The target is a histidine phosphatase family protein from Brachybacterium, possibly a single domain of it, with the sequence: MATRVLLLQHGEKRRTAGDPVLTSRGRAQAEAAARLLTRLHPVALVSSPLARARETIAPLSDALGLDVDIDLRLRERMNLDAGESVEEFVRAWSRSSTERSWSPPRGRSSCSTARDMMRAVESHAVDGSVVVLATHGGATIDLLRSVLGDDELERRAPALIQQGVPGGAVTSLVPSDGSWAVHTIADDSHVPGGQNSGHAPA

The starting binder is a nanobody (VHH) with the sequence: QVQLVESGGGLVQPRGSLRLSCAASGFTNGILQISWYRQAPGKEREMVSTIFLIVDSTNYSDSVKGRFTISRDNAKNTVYLHMNSLKPEDTAVYYCNAILNRSSPWGQGTQVTVSS

Here is the predicted structure of the unmutated complex.
Amino acid sequence: MATRVLLLQHGEKRRTAGDPVLTSRGRAQAEAAARLLTRLHPVALVSSPLARARETIAPLSDALGLDVDIDLRLRERMNLDAGESVEEFVRAWSRSSTERSWSPPRGRSSCSTARDMMRAVESHAVDGSVVVLATHGGATIDLLRSVLGDDELERRAPALIQQGVPGGAVTSLVPSDGSWAVHTIADDSHVPGGQNSGHAPA
Amino acid sequence: QVQLVESGGGLVQPRGSLRLSCAASGFTNGILQISWYRQAPGKEREMVSTIFLIVDSTNYSDSVKGRFTISRDNAKNTVYLHMNSLKPEDTAVYYCNAILNRSSPWGQGTQVTVSS
């Protein structure tokens, strides 16, 4: 069995500040992901501490009888807390997406987020096995931008940086030449209404 | 990419009503907010109303509060600006704008003319 680390995008969340839970559609996306990923026999499950990520991996945890470890490095780049200005959040999110080394007042730069994500991948990988890490769209894209560069990412997954990662989508990383290569990107073909094919390397 | 197309502008009498539409197409997942702006001849473009998509919240400029309402229809990827109690001062080209992760596309604009 080949070594693989799978990044699981949280399902659709409620539109509230703080730590929103999944919508009904988000729970359906989580169930679809569990049906797919159970067949890959992952040996470890890890999640971002945020509710939306934990809820997304929970059906898989239940199906496999595996506990879910928490890793703070899998958090979203920025999170909108209760009482914060939505306008300032959107501005900072857009700036941190454009200027990758700029550190927003609350959260991490795109570059720091990518570094944390790669360290989580490295820490949780199990040789010869599959592991699943539940995480977020910004963090996944930040990682992909650092591994592939913007031009290659845009070539493989047009508009992904702009639009974000679809709920329940799976991105796969495999070992390559002492580091990690991106095999599939944001594949949501298992989700009802999914439109992405995983954007495998040519 | 995201494309925005405004419609619904026209000539209207004072105290009349119009509904503007901003239809979004392309890769519309990831839109963080949609705003209406307007620009009268010789004036700077100004914000009219914003609907946030990351939270259920809206914002209005003081000049339109109580008269204009912004809403959206997720099934059609469309944001509406319902304009009531129109005044000659509301005469402008109205633009919609979206903010995404790294881009902020604009529509082409739609003319609203309130006769005096």

Residues are numbered sequentially along each chain, not by an antibody scheme. The site centres on a helical stretch of the target, where Val86, Phe89, Val90 and Trp93 form a hydrophobic surface among the polar Glu87, Arg91, Ser94, Ser97 and Thr98. It extends to the target's Arg15 and Thr16, which meet CDR2, and to its segment from Ala159 to Gln163, which meets CDR1 and CDR3. All structures and outcomes that follow are predictions from a structural model, plausible but untested by experiment. Each mutant is compared with the template, meaning the best design at that point.

The first mutant has lysine in place of Asn29, in CDR1, and scores far below the template. The asparagine only grazes the target's Gln162 and Gln163, yet with lysine the model cannot place the binder reliably. Such light contacts do not explain so large a loss.

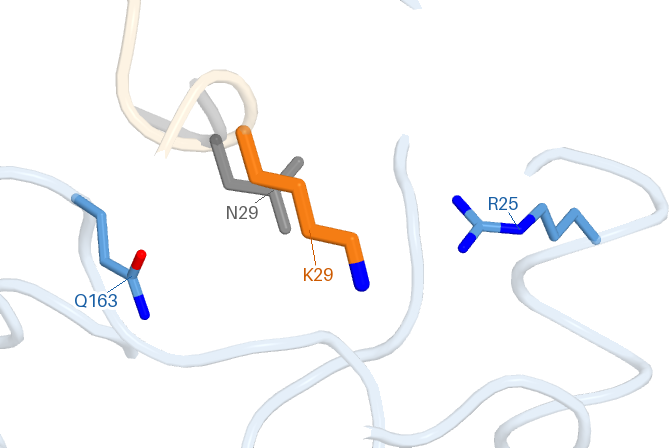
Lysine (orange) in place of Asn29 (gray), laid onto the earlier pose, with the target's Arg25 and Gln163 in blue. The close-ups each come from a single predicted structure, whose polar contacts are dashed; the description keeps to bonds found in a majority of the models.

With leucine in place of Asp56, in CDR2, predicted binding is much weaker. The aspartate forms a salt bridge with the target's Arg15, whereas the mutant has no dependable binding mode. An acidic side chain probably suits this spot, particularly as the binder's own Arg72 brings further positive charge close to that target arginine.

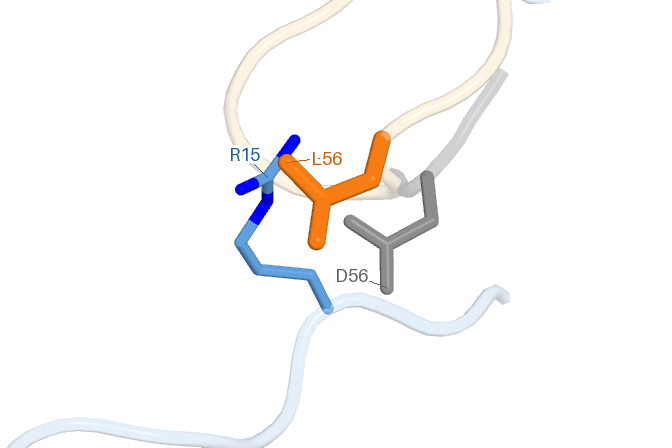
Leucine in place of Asp56, laid onto the earlier pose beside the target's Arg15.

Tyrosine in place of Phe52, also in CDR2, improves the modelled interface. Phenylalanine rests against the target's Val86 and Glu87, while tyrosine keeps only the contact with Val86. A hydroxyl may be more comfortable at the polar rim of a hydrophobic patch, although the contacts do not account for the gain. This mutant becomes the template.

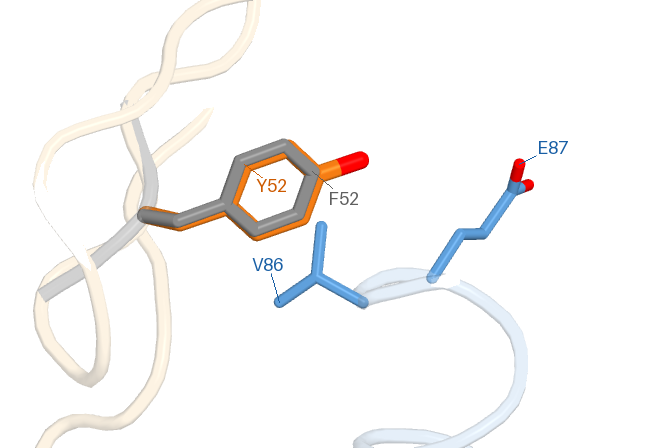
Tyrosine in place of Phe52, with the target's Val86 and Glu87.

The next mutant combines arginine in place of Phe27, serine in place of Gly30, leucine in place of Asn101 and lysine in place of Arg102. By the model it is far less likely to bind, and no credible complex emerges. In the template, Phe27 lies against the target's Ala159 and Gln163, and the binder's Asn101 hydrogen-bonds to the target's Trp93 and to the backbone of its Ile161 and Gln162. A leucine side chain cannot make those bonds, which is one plausible cause, but the replacements cannot be judged separately.

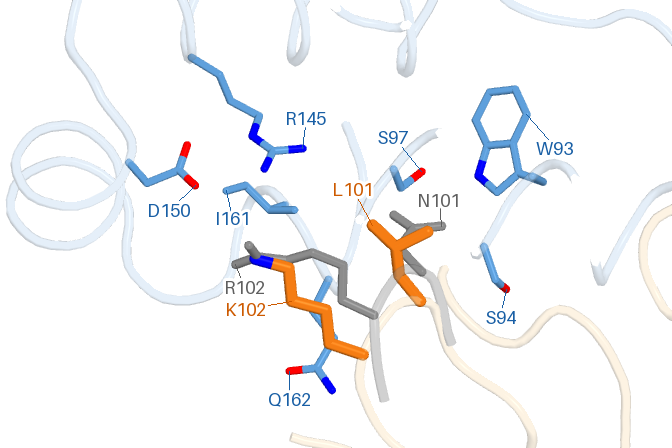
Leucine in place of Asn101 and lysine in place of Arg102, with the target's Trp93, Asp150, Ile161 and Gln162.

The modelled interface deteriorates with threonine in place of Leu100, in CDR3. The leucine's backbone hydrogen-bonds to the target's Ser94, whereas threonine instead leans on the target's Gln162. The binder's Asn29 gains a contact with the target's Gln163, but the binder's Arg102 loses its hold on the target's Ser97 and Gln162. These scattered changes suggest that the β-branched residue shifts the loop.

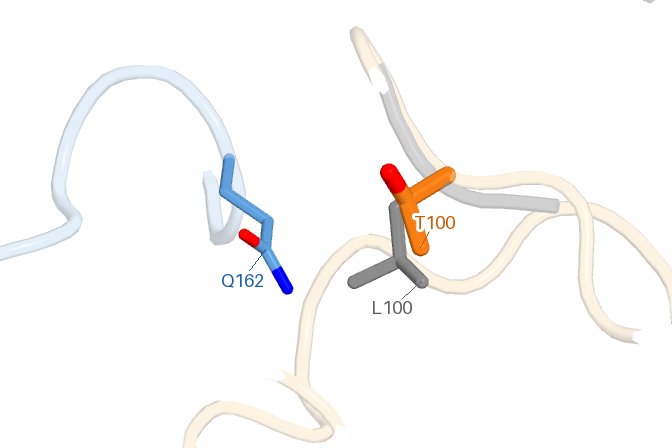
Threonine in place of Leu100, with the target's Gln162.

Lysine in place of Asn29 is now tried on the template carrying Tyr52, and predicted binding is again much weaker. Here the asparagine brushes the target's Gln163, Gly198, His199 and Ala200, and the mutant has no trustworthy placement. Once more, the contacts offer no clear cause.

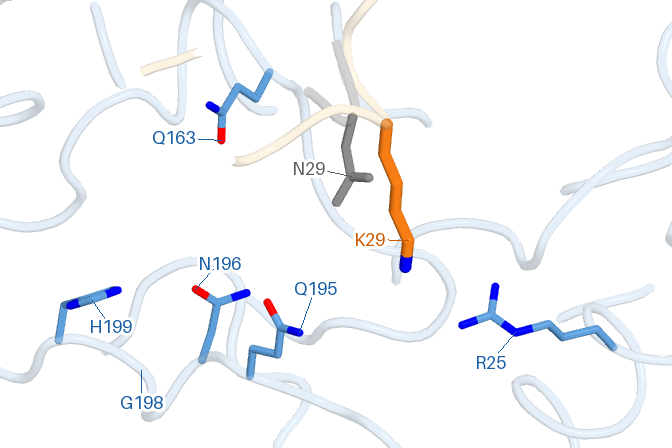
Lysine in place of Asn29, with the target's Arg25, Gln163, Gly198 and His199.

A mutant with threonine in place of Arg102, in CDR3, scores above the template. The arginine reaches the target's Ser97, Thr98 and Ile161, bonds through its backbone to Gln162 and forms a salt bridge with Asp150, but it also lies close to the target's Arg145. Threonine retains only the contact with Ser97. Relief from charge repulsion, along with a more compact side chain, may outweigh the lost interactions. Thr102 joins Tyr52 in the template.

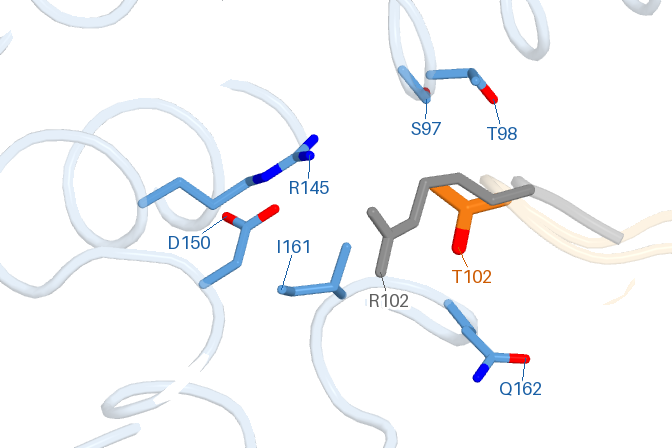
Threonine in place of Arg102, with the target's Ser97, Arg145, Asp150 and Ile161.

Isoleucine in place of Gly26, valine in place of Ile54, aspartate in place of Asn101 and arginine in place of Ser103 together weaken predicted binding. Binder position 26 has no lasting contact with either residue, and Val54 keeps the target's Phe89 while losing its Val86. In CDR3, Asp101 still bonds to the target's Trp93 but not to the backbone of Ile161 and Gln162, and the binder's Arg103 merely touches the target's Gln162 where serine made a hydrogen bond. The lost polar contacts are a reasonable suspect, though this mutant isolates no single cause.

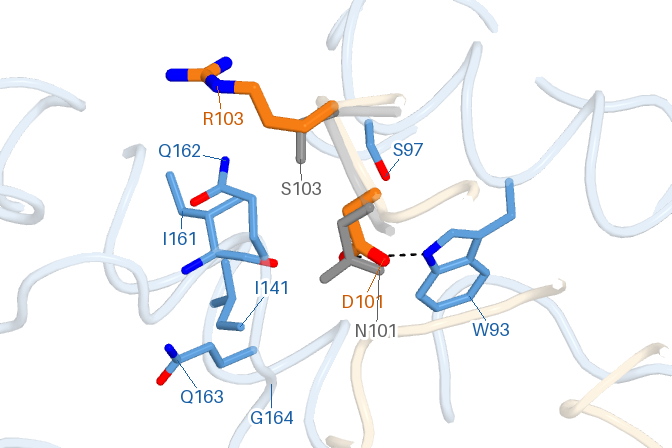
Aspartate in place of Asn101 and arginine in place of Ser103, with the target's Trp93, Ile161 and Gln162.

Glutamate in place of Asp56 leaves predicted binding about the same, so the template stands. Both residues lie against the target's Arg15 and share a main-chain hydrogen bond with it, but only aspartate makes the salt bridge. That bridge therefore seems dispensable. Taken with the leucine mutant, the result suggests that an acidic, polar residue matters more here than an exact pairing of charges.

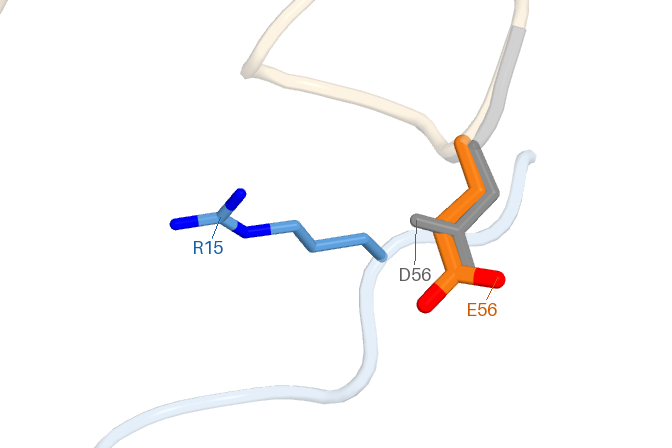
Glutamate in place of Asp56, with the target's Arg15.

When aspartate in place of Asn101 is the only replacement, the modelled interface deteriorates sharply. Aspartate bonds to and rests on the target's Trp93 but loses the backbone of its Ile161 and Gln162. The asparagine amide can donate hydrogen bonds to backbone carbonyls, whereas a carboxylate of nearly the same shape cannot, which probably explains the loss. The effect also spreads, as the binder's Gly30, Leu32 and Ser103 lose their contacts with the target's Gln163, Trp93 and Gln162, respectively.

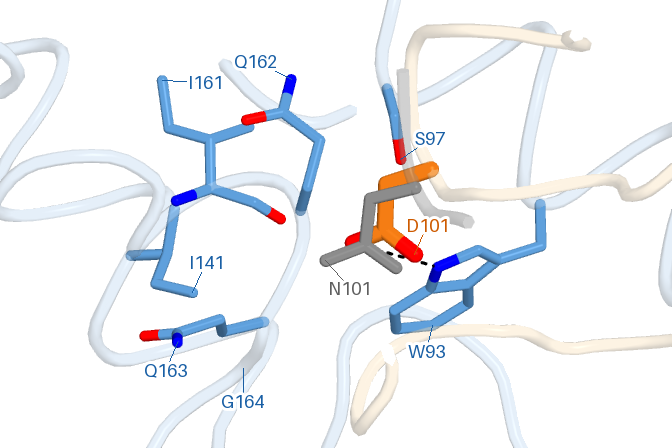
Aspartate in place of Asn101, with the target's Trp93, Ile161, Gln162 and Gln163.

A mutant carrying glycine in place of Asn29, tyrosine in place of Gln33, leucine in place of Asn101 and threonine in place of Ser103 scores far below the template. The model finds no convincing arrangement for it. The binder's Asn29 and Gln33 have only glancing contacts, whereas its Asn101 and Ser103 both hydrogen-bond to the target's Gln162. Loss of the amide at position 101 would fit the aspartate result, although the other replacements may contribute.

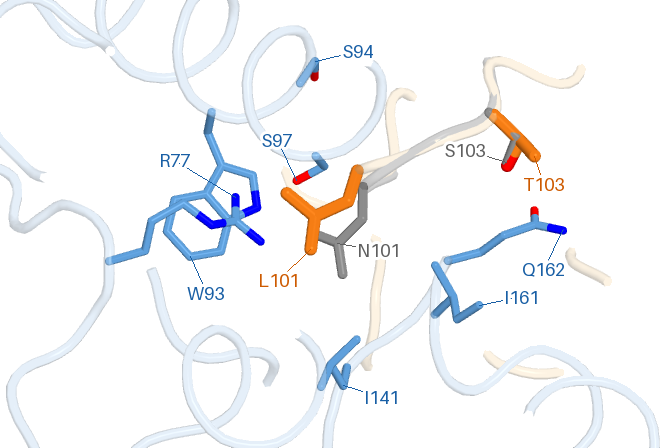
Leucine in place of Asn101 and threonine in place of Ser103, laid onto the earlier pose with the target's Trp93, Ile161 and Gln162.

On its own, valine in place of Ile54 scores about level with the template and is not adopted. Isoleucine sits against the target's Val86 and Phe89, while the shorter valine only skims its Lys13, Arg15, Val86 and Val90. Close packing by this CDR2 side chain appears to add little.

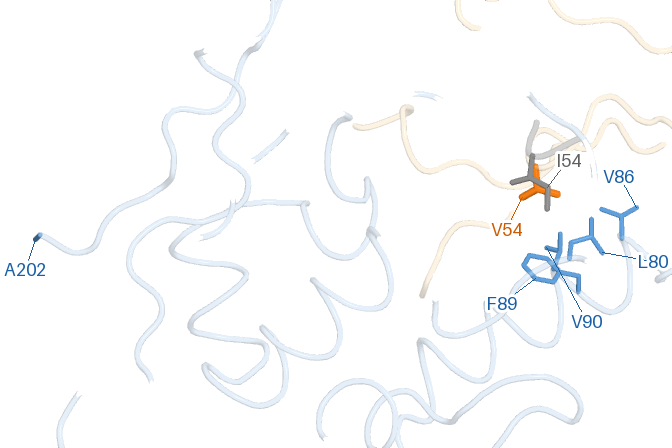
Valine in place of Ile54, with the target's Val86, Phe89 and Val90.

With glutamine in place of Thr102, the binder is less likely to bind, by the model. Glutamine keeps the contact with the target's Ser97, bonds to that residue's backbone, reaches the target's Ile161 and bonds through its own backbone to Gln162. The added contacts do not explain the decline. Since both glutamine and arginine fare worse than threonine, charge is unlikely to be the whole story, and the cost of ordering a long, flexible side chain may matter too.

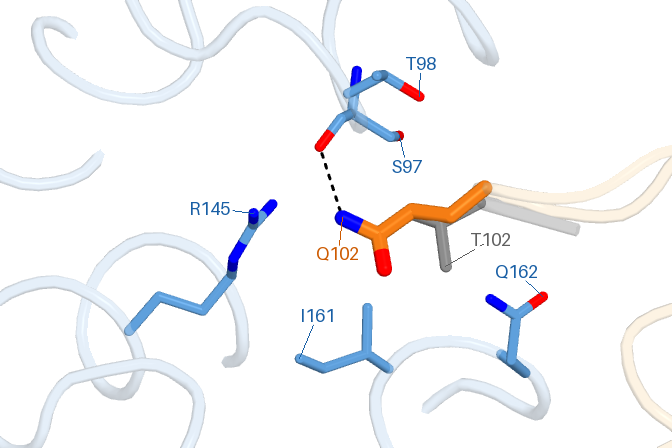
Glutamine in place of Thr102, with the target's Ser97, Ile161 and Gln162.

Glutamine in place of Phe27, valine in place of Leu32, isoleucine in place of Gln33 and alanine in place of Val55 make predicted binding far weaker, leaving no well-defined complex. In the template, Phe27 covers the target's Ala159 and Gln163, Leu32 meets the target's Val90 and Trp93, and Val55 nestles among the target's Arg15, Thr16, Leu80 and Val86. Trimming hydrophobic surface at all these points may be too costly, but no single replacement can be blamed.

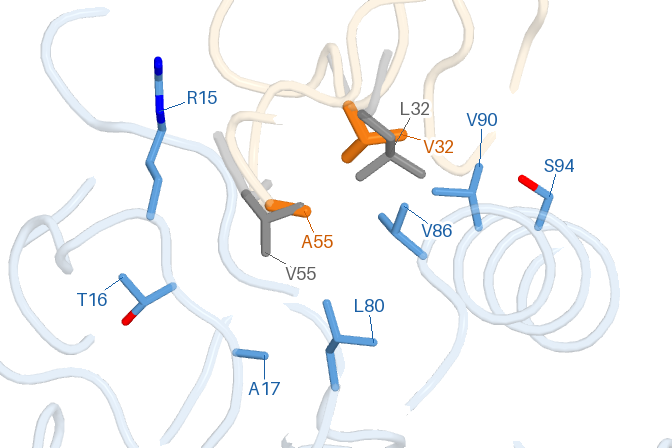
Alanine in place of Val55 and valine in place of Leu32, laid onto the earlier pose with the target's Thr16, Leu80, Val86 and Val90.

With lysine in place of Asn29, serine in place of Gln33, asparagine in place of Leu53 and valine in place of Ile54, the modelled interface improves. The binder's Lys29 settles against the target's Gln163, and its Val54 meets the target's Val90 rather than Val86 and Phe89. The binder's Ser33 and Asn53, like their predecessors, scarcely reach the target's Val90 and Arg15, respectively. Elsewhere on the binder, Tyr52 gains a hydrogen bond to the target's Glu87, while Gly30 loses its main-chain bond to the target's Gln163. Lys29 is very harmful as a lone replacement on earlier templates and Val54 alone is neutral, so the effect of the lysine seems to depend on its surroundings. All four replacements pass into the template, with none individually credited.

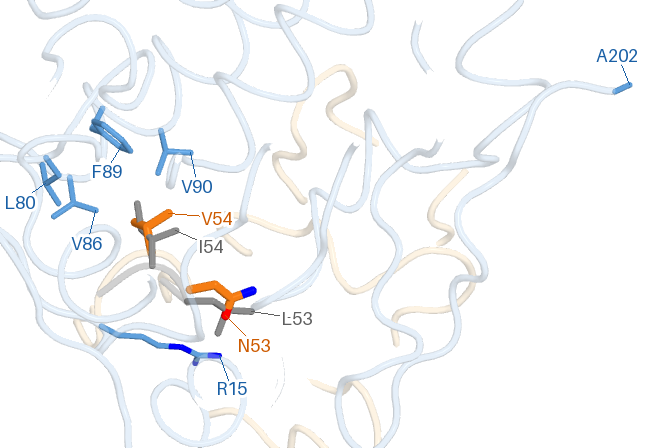
Valine in place of Ile54 and asparagine in place of Leu53, with the target's Arg15, Val86, Phe89 and Val90.

Isoleucine in place of Val55 makes no appreciable difference to predicted binding, and the template keeps its valine. Isoleucine preserves the contacts with the target's Arg15, Thr16 and Val86 and adds Leu80, while the binder's Val54 gains the target's Phe89. There seems to be room for the extra carbon but little reward for it.

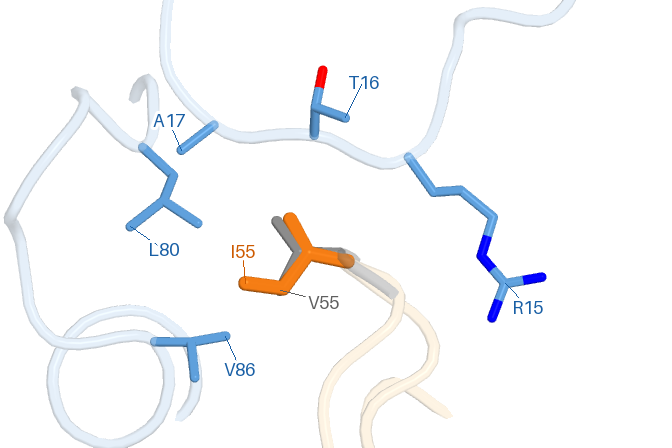
Isoleucine in place of Val55, with the target's Arg15, Thr16, Leu80 and Val86.

The best design overall carries Lys29, Ser33, Tyr52, Asn53, Val54 and Thr102. It scores far above the starting nanobody, its interface is predicted with confidence, and its sequence is: QVQLVESGGGLVQPRGSLRLSCAASGFTKGILSISWYRQAPGKEREMVSTIYNVVDSTNYSDSVKGRFTISRDNAKNTVYLHMNSLKPEDTAVYYCNAILNTSSPWGQGTQVTVSS

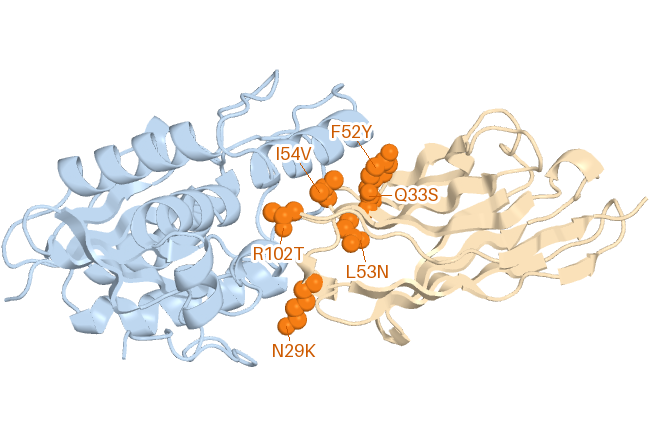
The final complex, with the target in pale blue, the binder in pale orange and the side chains that differ from the start as orange spheres.

The predictions favor a binder that combines hydrophobic cover with precise hydrogen bonding. The clearest requirement is asparagine at binder position 101, which ties the target's Trp93 to the backbone of its Ile161 and Gln162. Beside it, the model prefers leucine at position 100, whose backbone bonds to the target's Ser94, and a short, neutral threonine at position 102. The binder's Leu32, Val54, Val55 and Ile99 supply aliphatic surface around the target's Val86, Val90 and Trp93, while its Phe27 covers the target's Ala159 and Gln163. In CDR2, position 52 is best served by tyrosine, which in the final design both contacts the target's valines and bonds to its Glu87, and position 56 by an acidic residue next to the target's Arg15.

The predictions disfavor removing the amide at binder position 101, long side chains at 102, threonine at 100, leucine at 56 and thinning several hydrophobic contacts at once. Lysine at position 29 is favored only alongside its accompanying replacements, and additional contacts alone are no assurance of stronger predicted binding.